# Mutating a minibinder against RimM

The target was the ribosome maturation factor RimM, from the FCB group of bacteria.

Target sequence: MLNAEWVNIGFIRKPHGLQGYIRVQSLSDAPNRFTDLNQINIEFQDGHRETLDIETCRPDRDTLLMKFKGIDTPEEVTRLRGAYIQVPLTQAAPLPAGAFYVFEMIGSKVVSEEEKTIGVVREVISMPANDIIVVDTPDGELLVPAIQDVVLKISPEEERIVIRLIPGLIA

Starting binder: MDEKFYKLIEKALELLISKNSDKEINEKKYEEAKKEADELRKKNNGMSKLFDIIQKLLKQYERFLKYLEKQ

Predicted starting complex, target first:
Amino acid sequence: MLNAEWVNIGFIRKPHGLQGYIRVQSLSDAPNRFTDLNQINIEFQDGHRETLDIETCRPDRDTLLMKFKGIDTPEEVTRLRGAYIQVPLTQAAPLPAGAFYVFEMIGSKVVSEEEKTIGVVREVISMPANDIIVVDTPDGELLVPAIQDVVLKISPEEERIVIRLIPGLIA
Amino acid sequence: MDEKFYKLIEKALELLISKNSDKEINEKKYEEAKKEADELRKKNNGMSKLFDIIQKLLKQYERFLKYLEKQ
């Protein structure tokens, strides 16, 4: 039973213009992810959540221009900077073949290229550039950047992730 | 404000994946990141989640520096 699971689909950047528009960076690889959304949740960095209604959302090359109902000035919209836009897992778009949602990685066993057990994924932190995989190991937490040079294979069905142990990741 | 935290996190991640084994350069980069993190904490009254990430990354990098000392 997957209760109250949220999927981050956007990251709120800078206000745009004088009428309450704000730029949003998409965190989703799904095309048209934002096309049919009328209401979304905002999660702030302190964990606080609010529900907002979308008035308009338009693509602008590699970002989105978004307007929320009732937020009509840059002063009003500025408080949303740095927050995540989320939808419930039940509303998440299907992923392209081979892609995985963050929640599917939690609990996976992390091994090296030589199949040495490193630890277990406790959390995945969404970031604008690259996500951070937090791994519980016997020696403490290990933070692993989710980049192709480091994360070699993700197998959610096997609950297994293979990473390359570079010197900065050992200790 | 939040953008500065994210950029510092990216900087710390780059330090962790760096292939530079020069101890003096790595120590200088660590001290610069630590100073920047301290300044951000002083200016911020409640960004504890992002700051916790920064501190964890810096602690992880410090362990890497100690590993280099033994090489």
């Amino acid at each position: 039973m997957l209760n109250a699971e949220w999927v981050n689909i956007g990251f709120i950047r800078k206000p745009h213009g004088l009428q309450g528009y704000i730029r949003v960076q998409s965190l989703s690889d799904a095309p048209n992810r934002f096309t049919d959304l009328n209401q979304i949740n905002i999660e702030f960095q302190d964990g606080h959540r609010e529900t907002l209604d979308i008035e308009t959302c338009r693509p602008d090359r590699d970002t989105l221009l978004m307007k929320f109902k009732g937020i009509d000035t840059p002063e009003e919209v500025t408080r949303l900077r740095g927050a995540y836009i989320q939808v419930p897992l039940t509303q998440a778009a299907p992923l392209p073949a081979g892609a995985f949602y963050v929640f599917e990685m939690i609990g996976s066993k992390v091994v090296s290229e030589e199949e040495k057990t490193i630890g277990v994924v406790r959390e995945v932190i969404s970031m604008p550039a690259n996500d951070i995989i937090v791994v519980d190991t016997p020696d403490g937490e290990l933070l692993v950047p989710a980049i192709q040079d480091v994360v070699l294979k993700i197998s959610p069905e096997e609950e297994r992730i293979v990473i390359r142990l570079i010197p900065g990741l050992i200790a | 404000m939040d953008e500065k935290f994210y950029k510092l996190i990216e900087k710390a991640l780059e330090l962790l994946i760096s292939k530079n084994s020069d101890k003096e350069i790595n120590e200088k980069k660590y001290e610069e990141a630590k100073k920047e993190a301290d300044e951000l904490r002083k200016k911020n009254n409640g960004m504890s989640k992002l700051f916790d990430i920064i501190q964890k990354l810096l602690k992880q990098y410090e362990r890497f520096l100690k590993y280099l000392e033994k090489q």

All the structures here, and all the verdicts on binding drawn from them, were computed rather than measured.

## Helix 1 and the face it meets

Against the starting design, our first running best, the Ile9Asp mutant lost on predicted affinity. Ile9, in helix 1, had rested against the target's Met127, and the mutant could not be placed reliably. A carboxylate pays dearly for shedding water beside a nonpolar side chain, which may explain the loss.

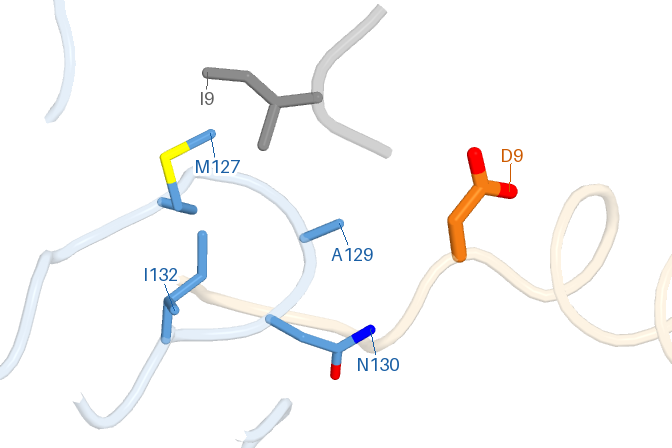
Ile9Asp, overlaid on the earlier pose near the target's Met127 and Ile132, with the old side chain gray, the new one orange and target residues blue. Dashes in these pictures mark polar contacts in a single prediction; the description keeps to bonds found in a majority of the models.

Next, the binder was altered by Tyr6Phe/Glu10Asp/Leu13Arg, and its modelled grip loosened. Tyr6 had lain against the target's Phe11, Met127 and Pro128 and hydrogen-bonded to its Gln45. Glu10 had met the target's Ala129, and Leu13 its Ile132 and Pro145. No dependable pose remained. I suspected the arginine, a charge on a nonpolar patch, but the three mutations were never separated.

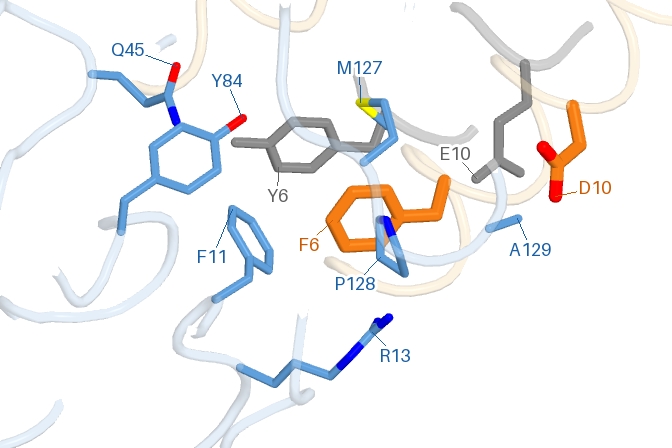
Tyr6Phe and Glu10Asp, with the target's Phe11, Gln45, Met127, Pro128 and Ala129.

My reading of the prediction for Leu16Lys was that it weakened binding greatly. Leu16 had only brushed the target's Leu143, Ile166, Gly168 and Leu169, yet the complex became uncertain. Those neighbours offer a lysine no countercharge, so even a lightly engaged position here seemed to need a nonpolar side chain.

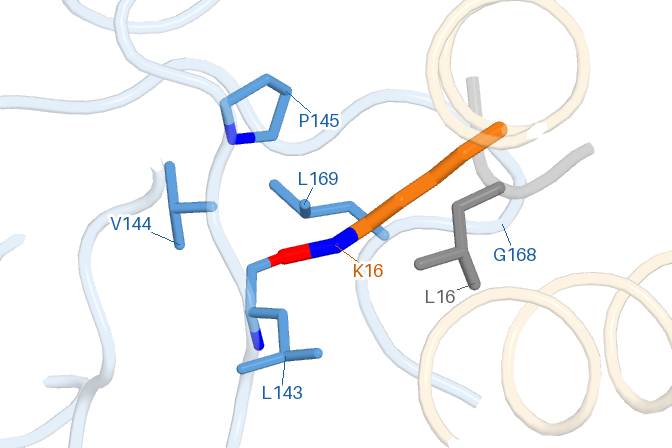
Leu16Lys, with the target's Leu143, Val144, Pro145, Gly168 and Leu169.

## Helix 3 and the target's C-terminal stretch

The short version for Arg63Gln: likely no real change in binding. The arginine, in helix 3, had leaned on the target's Ala171, while the glutamine just grazed its Ile170. The hydrogen bond from the binder's Tyr6 to the target's Gln45 also disappeared. Neither contact seemed essential, and the starting design stayed the running best.

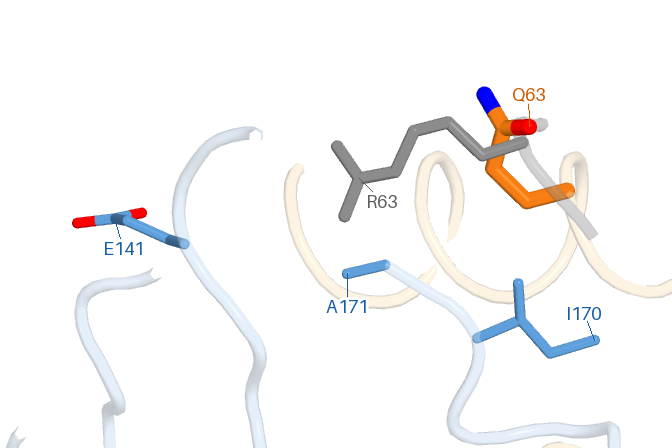
Arg63Gln, with the target's Glu141, Ile170 and Ala171.

With Leu50Asn/Lys56Val/Gln60His, predicted binding went down sharply. Leu50 had touched the target's Gln45. Lys56 had formed a salt bridge with the target's Glu141, despite the like charge of its Arg122 nearby, and Gln60 had hydrogen-bonded to the backbone of its Leu143. The mutant found no convincing pose. Valine cannot make that salt bridge, and histidine has a different reach from glutamine, so either could have contributed.

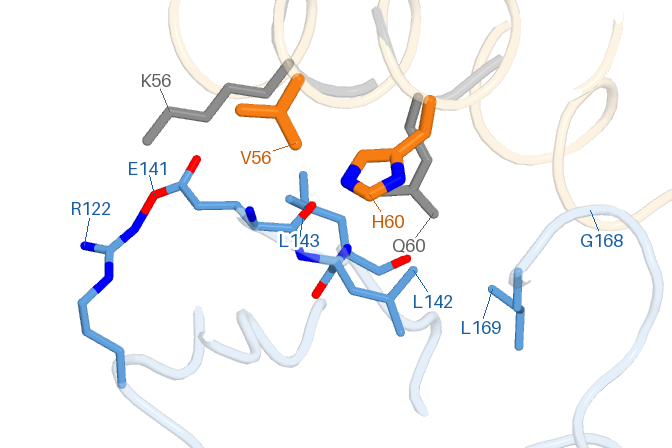
Gln60His and Lys56Val, overlaid on the earlier pose beside the target's Arg122, Glu141 and Leu143.

## The ends of the binder's helices

Against the running best, Asp2Glu won on predicted affinity and was carried forward. At the start of helix 1, the aspartate had sat against the target's Gly82. The glutamate instead lay along the target's Arg81 and formed a salt bridge with it, probably thanks to the extra methylene. The gain came despite the binder's Tyr6 losing its hydrogen bond to the target's Gln45, and Arg63 its contact with the target's Ala171.

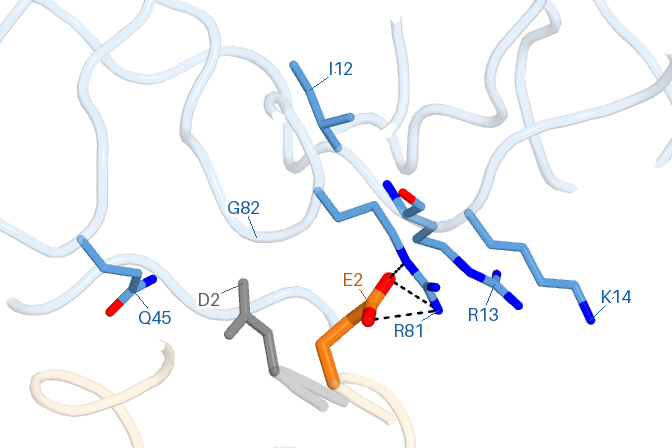
Asp2Glu, with the target's Arg13, Arg81 and Gly82.

One residue along, the binder was altered by Glu3Gly, and its computed grip loosened dramatically. Glu3 had originally paired with the target's Arg13, but by now it only skimmed that residue and Lys14. Such light contact hardly explained why the pose became unreliable. Perhaps glycine frayed the helix, or the negative charge mattered at a distance.

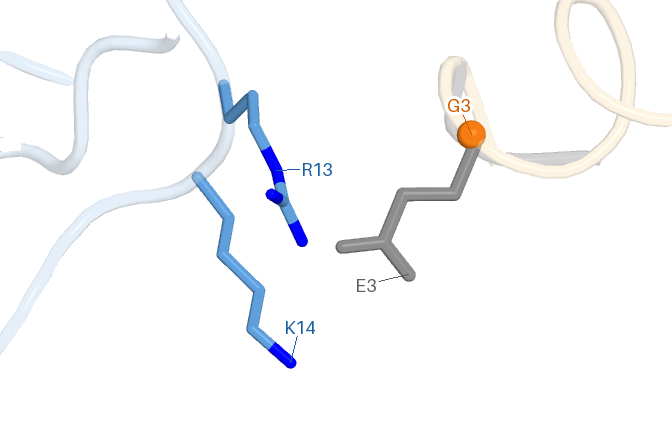
Glu3Gly, overlaid on the earlier pose near the target's Arg13 and Lys14.

My take from the model was that Leu15Phe/Met47Tyr/Tyr67Trp strengthened binding, so this became the running best. Leu15 and Tyr67 had made no consistent contact with the target. Now Phe15 grazed the target's Ile166, and Trp67, late in helix 3, settled onto its Pro167 and Gly168. In the binder's loop, Tyr47 gave up the methionine's faint contact with the target's Arg81. A broad ring suits proline and glycine, making Trp67 a plausible contributor, though it was not tested alone.

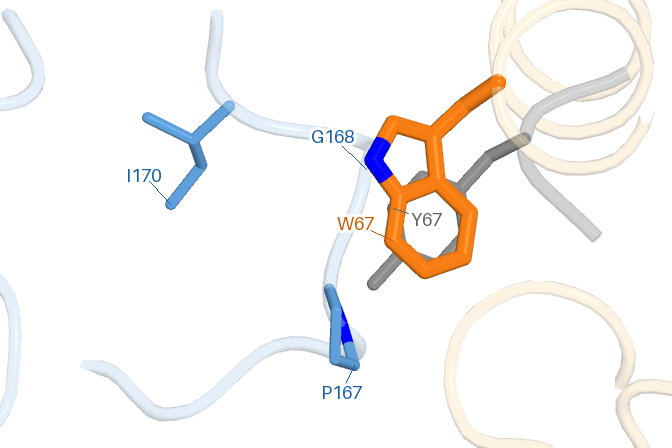
Tyr67Trp, with the target's Pro167, Gly168 and Ile170.

## The target's strands and the loop around Pro167

The short version for Ile53Asp: likely much worse binding. Ile53, in helix 3, had nestled against Ile125 on a target strand, and the mutant had no trustworthy placement. As at position 9, I inferred that an acid was a poor partner for a hydrocarbon surface.

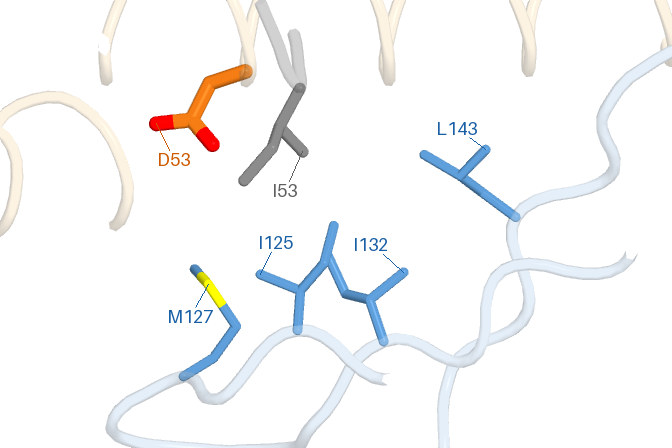
Ile53Asp, overlaid on the earlier pose among the target's Ile125, Met127, Ile132 and Leu143.

With Tyr6Arg/Ile53Val/Gln60Glu/Trp67Phe, expected binding fell steeply, and the model could not settle on a complex. Valine and phenylalanine offered less surface to the target's Ile125 and Pro167, respectively. Arginine replaced a ring that had covered the target's Phe11, Met127 and Pro128. Glutamate lacks the amide hydrogens that Gln60 may have donated to the target's Leu143 backbone. Any of these could have hurt.

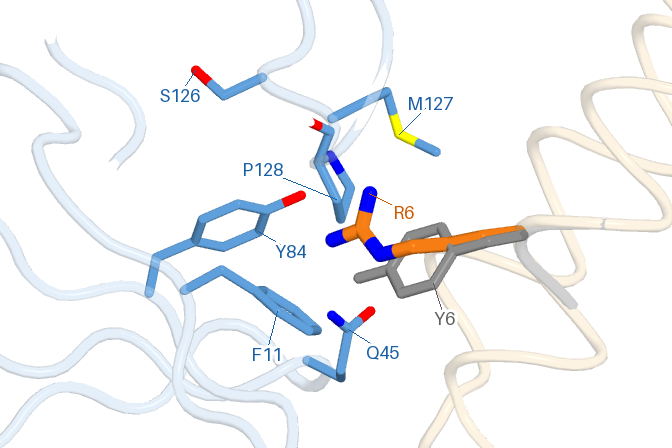
Tyr6Arg, overlaid on the earlier pose by the target's Phe11, Met127 and Pro128.

Against the running best, Glu10Leu/Leu16Ala/Ile53Leu/Gln60Glu lost heavily on predicted affinity. Glu10 had been only lightly engaged, at the target's Ala129 and Asn130, but Leu16 now pressed on its Leu169. Alanine would shorten that reach, and leucine would reshape the contact with the target's Ile125. Gln60Glu again appeared in a mutant without a credible pose, which was suggestive but did not establish blame.

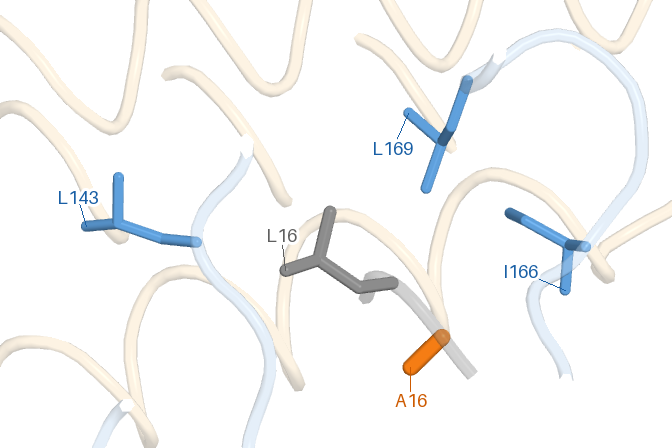
Leu16Ala, overlaid on the earlier pose near the target's Leu143, Ile166 and Leu169.

The binder was then altered by Phe64Trp. Its modelled grip tightened, and we kept the mutation. In helix 3, the phenylalanine had rested on the target's Ile166. Tryptophan held that contact, spread onto the target's Gly168 and Leu169, and hydrogen-bonded to the backbone of its Pro167. Indole supplies both a wider face and an NH donor, which apparently suited this loop.

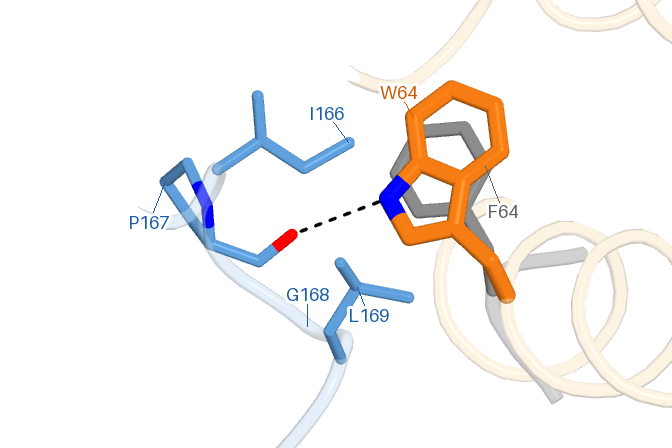
Phe64Trp, with the target's Ile166, Pro167, Gly168 and Leu169.

Going by the prediction, I judged that Glu3Trp/Gln60Met/Trp67Met weakened binding severely. The pose was left in doubt. The mutant had given up an acid near the target's Arg13, the side-chain hydrogen bond to its Leu143 backbone, and the ring over its Pro167 and Gly168. Methionine is nonpolar, but it can mimic neither an amide nor a flat ring.

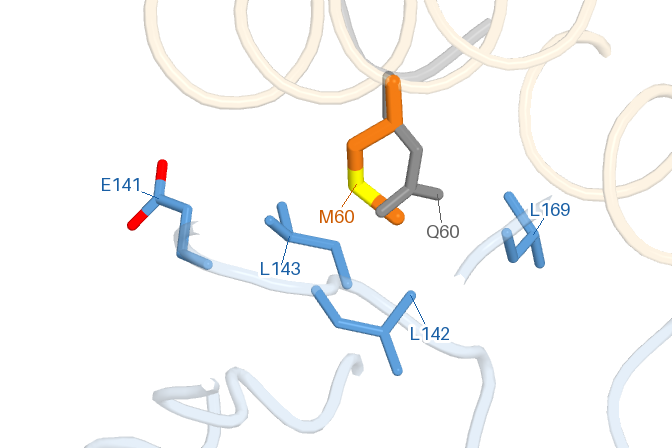
Gln60Met, overlaid on the earlier pose beside the target's Glu141, Leu142, Leu143 and Leu169.

## Helix 1 and the approach to helix 3

The short version for Tyr6Val/Leu16Asp/Tyr47Ser/Ser48Tyr: likely far worse binding. Tyr6 had covered the target's Met127 and Pro128, while Tyr47 and Ser48 made only glancing contacts around its Gln45. Leu16 had by now tucked against the target's Val144, Ile166 and Leu169. No reliable arrangement emerged, and after the lysine result, another charge at position 16 was my leading suspect.

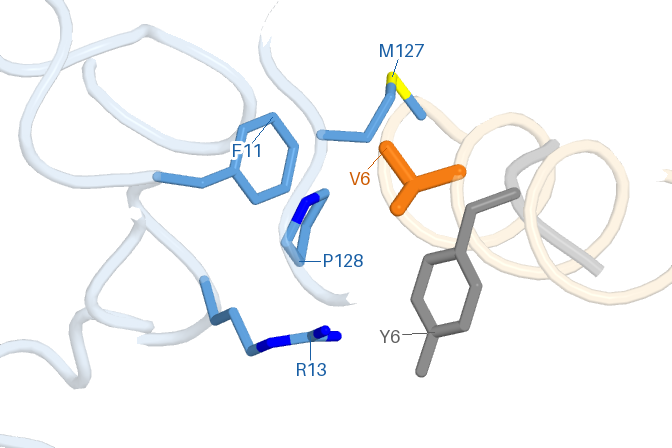
Tyr6Val, with the target's Phe11, Arg13, Met127 and Pro128.

With Met1Gln/Phe15Arg/Leu16Tyr/Trp67His, computed binding dropped a long way, and the docking became unclear. Met1 had scarcely reached the target's Arg81. Phe15 and Leu16, however, had both leaned on the target's Ile166 and Leu169, and Trp67 on its Pro167 and Gly168. Bringing a charge, a hydroxyl and a smaller polar ring to that nonpolar region together may have been too much.

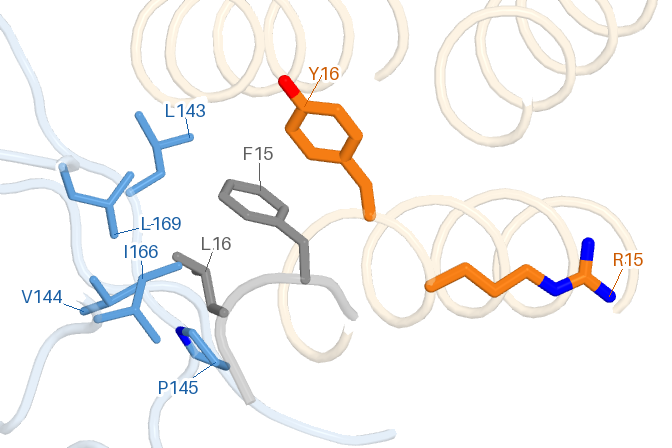
Leu16Tyr and Phe15Arg, overlaid on the earlier pose near the target's Val144, Ile166 and Leu169.

Against the running best, Ile9Met/Leu16Tyr/Lys49Glu lost badly on predicted affinity, again without a well-defined pose. Methionine kept position 9 nonpolar beside the target's Met127, but tyrosine once more brought a hydroxyl toward its Val144, Ile166 and Leu169. Lys49, in helix 3, had touched the target's Gln45 and formed a salt bridge with its Glu43. Reversing the charge could have turned that attraction into repulsion.

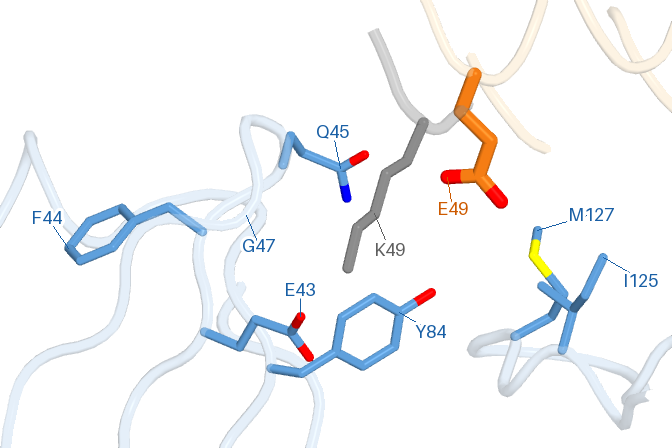
Lys49Glu, overlaid on the earlier pose near the target's Glu43 and Gln45.

Next, the binder was altered by Tyr6Asp/Ile9Met/Leu16Trp/Leu50Tyr. Its predicted grip tightened, making it the running best. Asp6 traded the tyrosine's contacts with the target's Met127 and Pro128 for a salt bridge to its Arg13. Trp16 retained the target's Val144, Ile166 and Leu169 and added its Pro145 and Val150. Met9 and Tyr50 both stayed against the target's Met127, and position 50 kept its backbone hydrogen bond to the target's Gln45.

Elsewhere, the binder's Ile17 shifted from the target's Ile147 to Asp149, Lys56 no longer sat close to the target's Arg122, and Trp64 lost its hydrogen bond. No single mutation could take the credit. Still, position 6 evidently did not require a ring, and bulk alone seemed not to explain the results with tyrosine at 16.

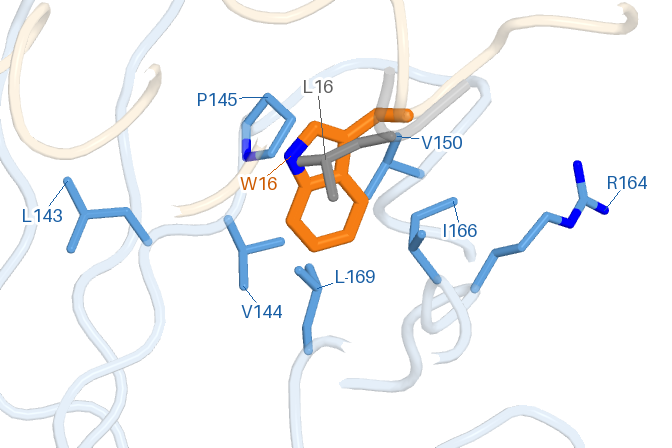
Leu16Trp, with the target's Val144, Pro145, Val150, Ile166 and Leu169.

My reading of the model for Met1Glu was that it weakened binding, so it was not kept. The methionine had just grazed the target's Arg81, and the glutamate found no lasting partner. The binder's Trp16 exchanged the target's Ile166 for Leu165, and Tyr47 and Lys49 slipped off the target's Gly82 and Gln45, although Trp64 regained its hydrogen bond. These mixed shifts did not clearly explain the loss.

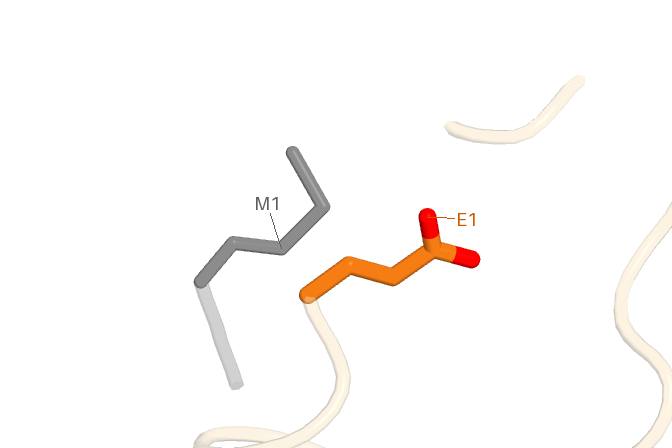
Met1Glu, with the old binder overlaid on the new pose and no target residue near enough to draw.

## The whole interface

The best design overall carried Asp2Glu/Tyr6Asp/Ile9Met/Leu15Phe/Leu16Trp/Met47Tyr/Leu50Tyr/Phe64Trp/Tyr67Trp. It was predicted to bind far better than the start, with a confidently modelled interface.

Final binder: MEEKFDKLMEKALEFWISKNSDKEINEKKYEEAKKEADELRKKNNGYSKYFDIIQKLLKQYERWLKWLEKQ

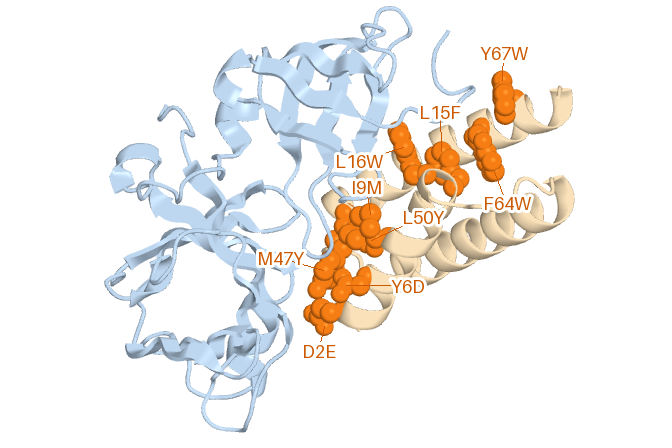
The final complex, with the target pale blue, the binder pale orange and the side chains that differ from the start as orange spheres.

So what did RimM want? The predictions favored large aromatic side chains around the target's Ile166 to Leu169: Phe15, Trp16, Trp64 and Trp67, of which only Trp64 was tested alone. They also favored a nonpolar middle, with the binder's Met9 and Tyr50 on the target's Met127, Leu13 on its Pro145, Ile53 on its Ile125, and Leu57 on its Ile132 and Leu143.

Among polar contacts, they favored acids at binder positions 2 and 6, paired with the target's Arg81 and Arg13. Lys56 kept its salt bridge to the target's Glu141, and Gln60 its hydrogen bond to the target's Leu143 backbone. Every mutant replacing either fared much worse in prediction, though always alongside other mutations.

The clearest things to avoid, on these predictions, were aspartate at binder positions 9 or 53, lysine at 16, glycine at 3 and glutamate at 1. Charge seemed to help where it reached a partner, and to hurt where it faced the target's nonpolar surface.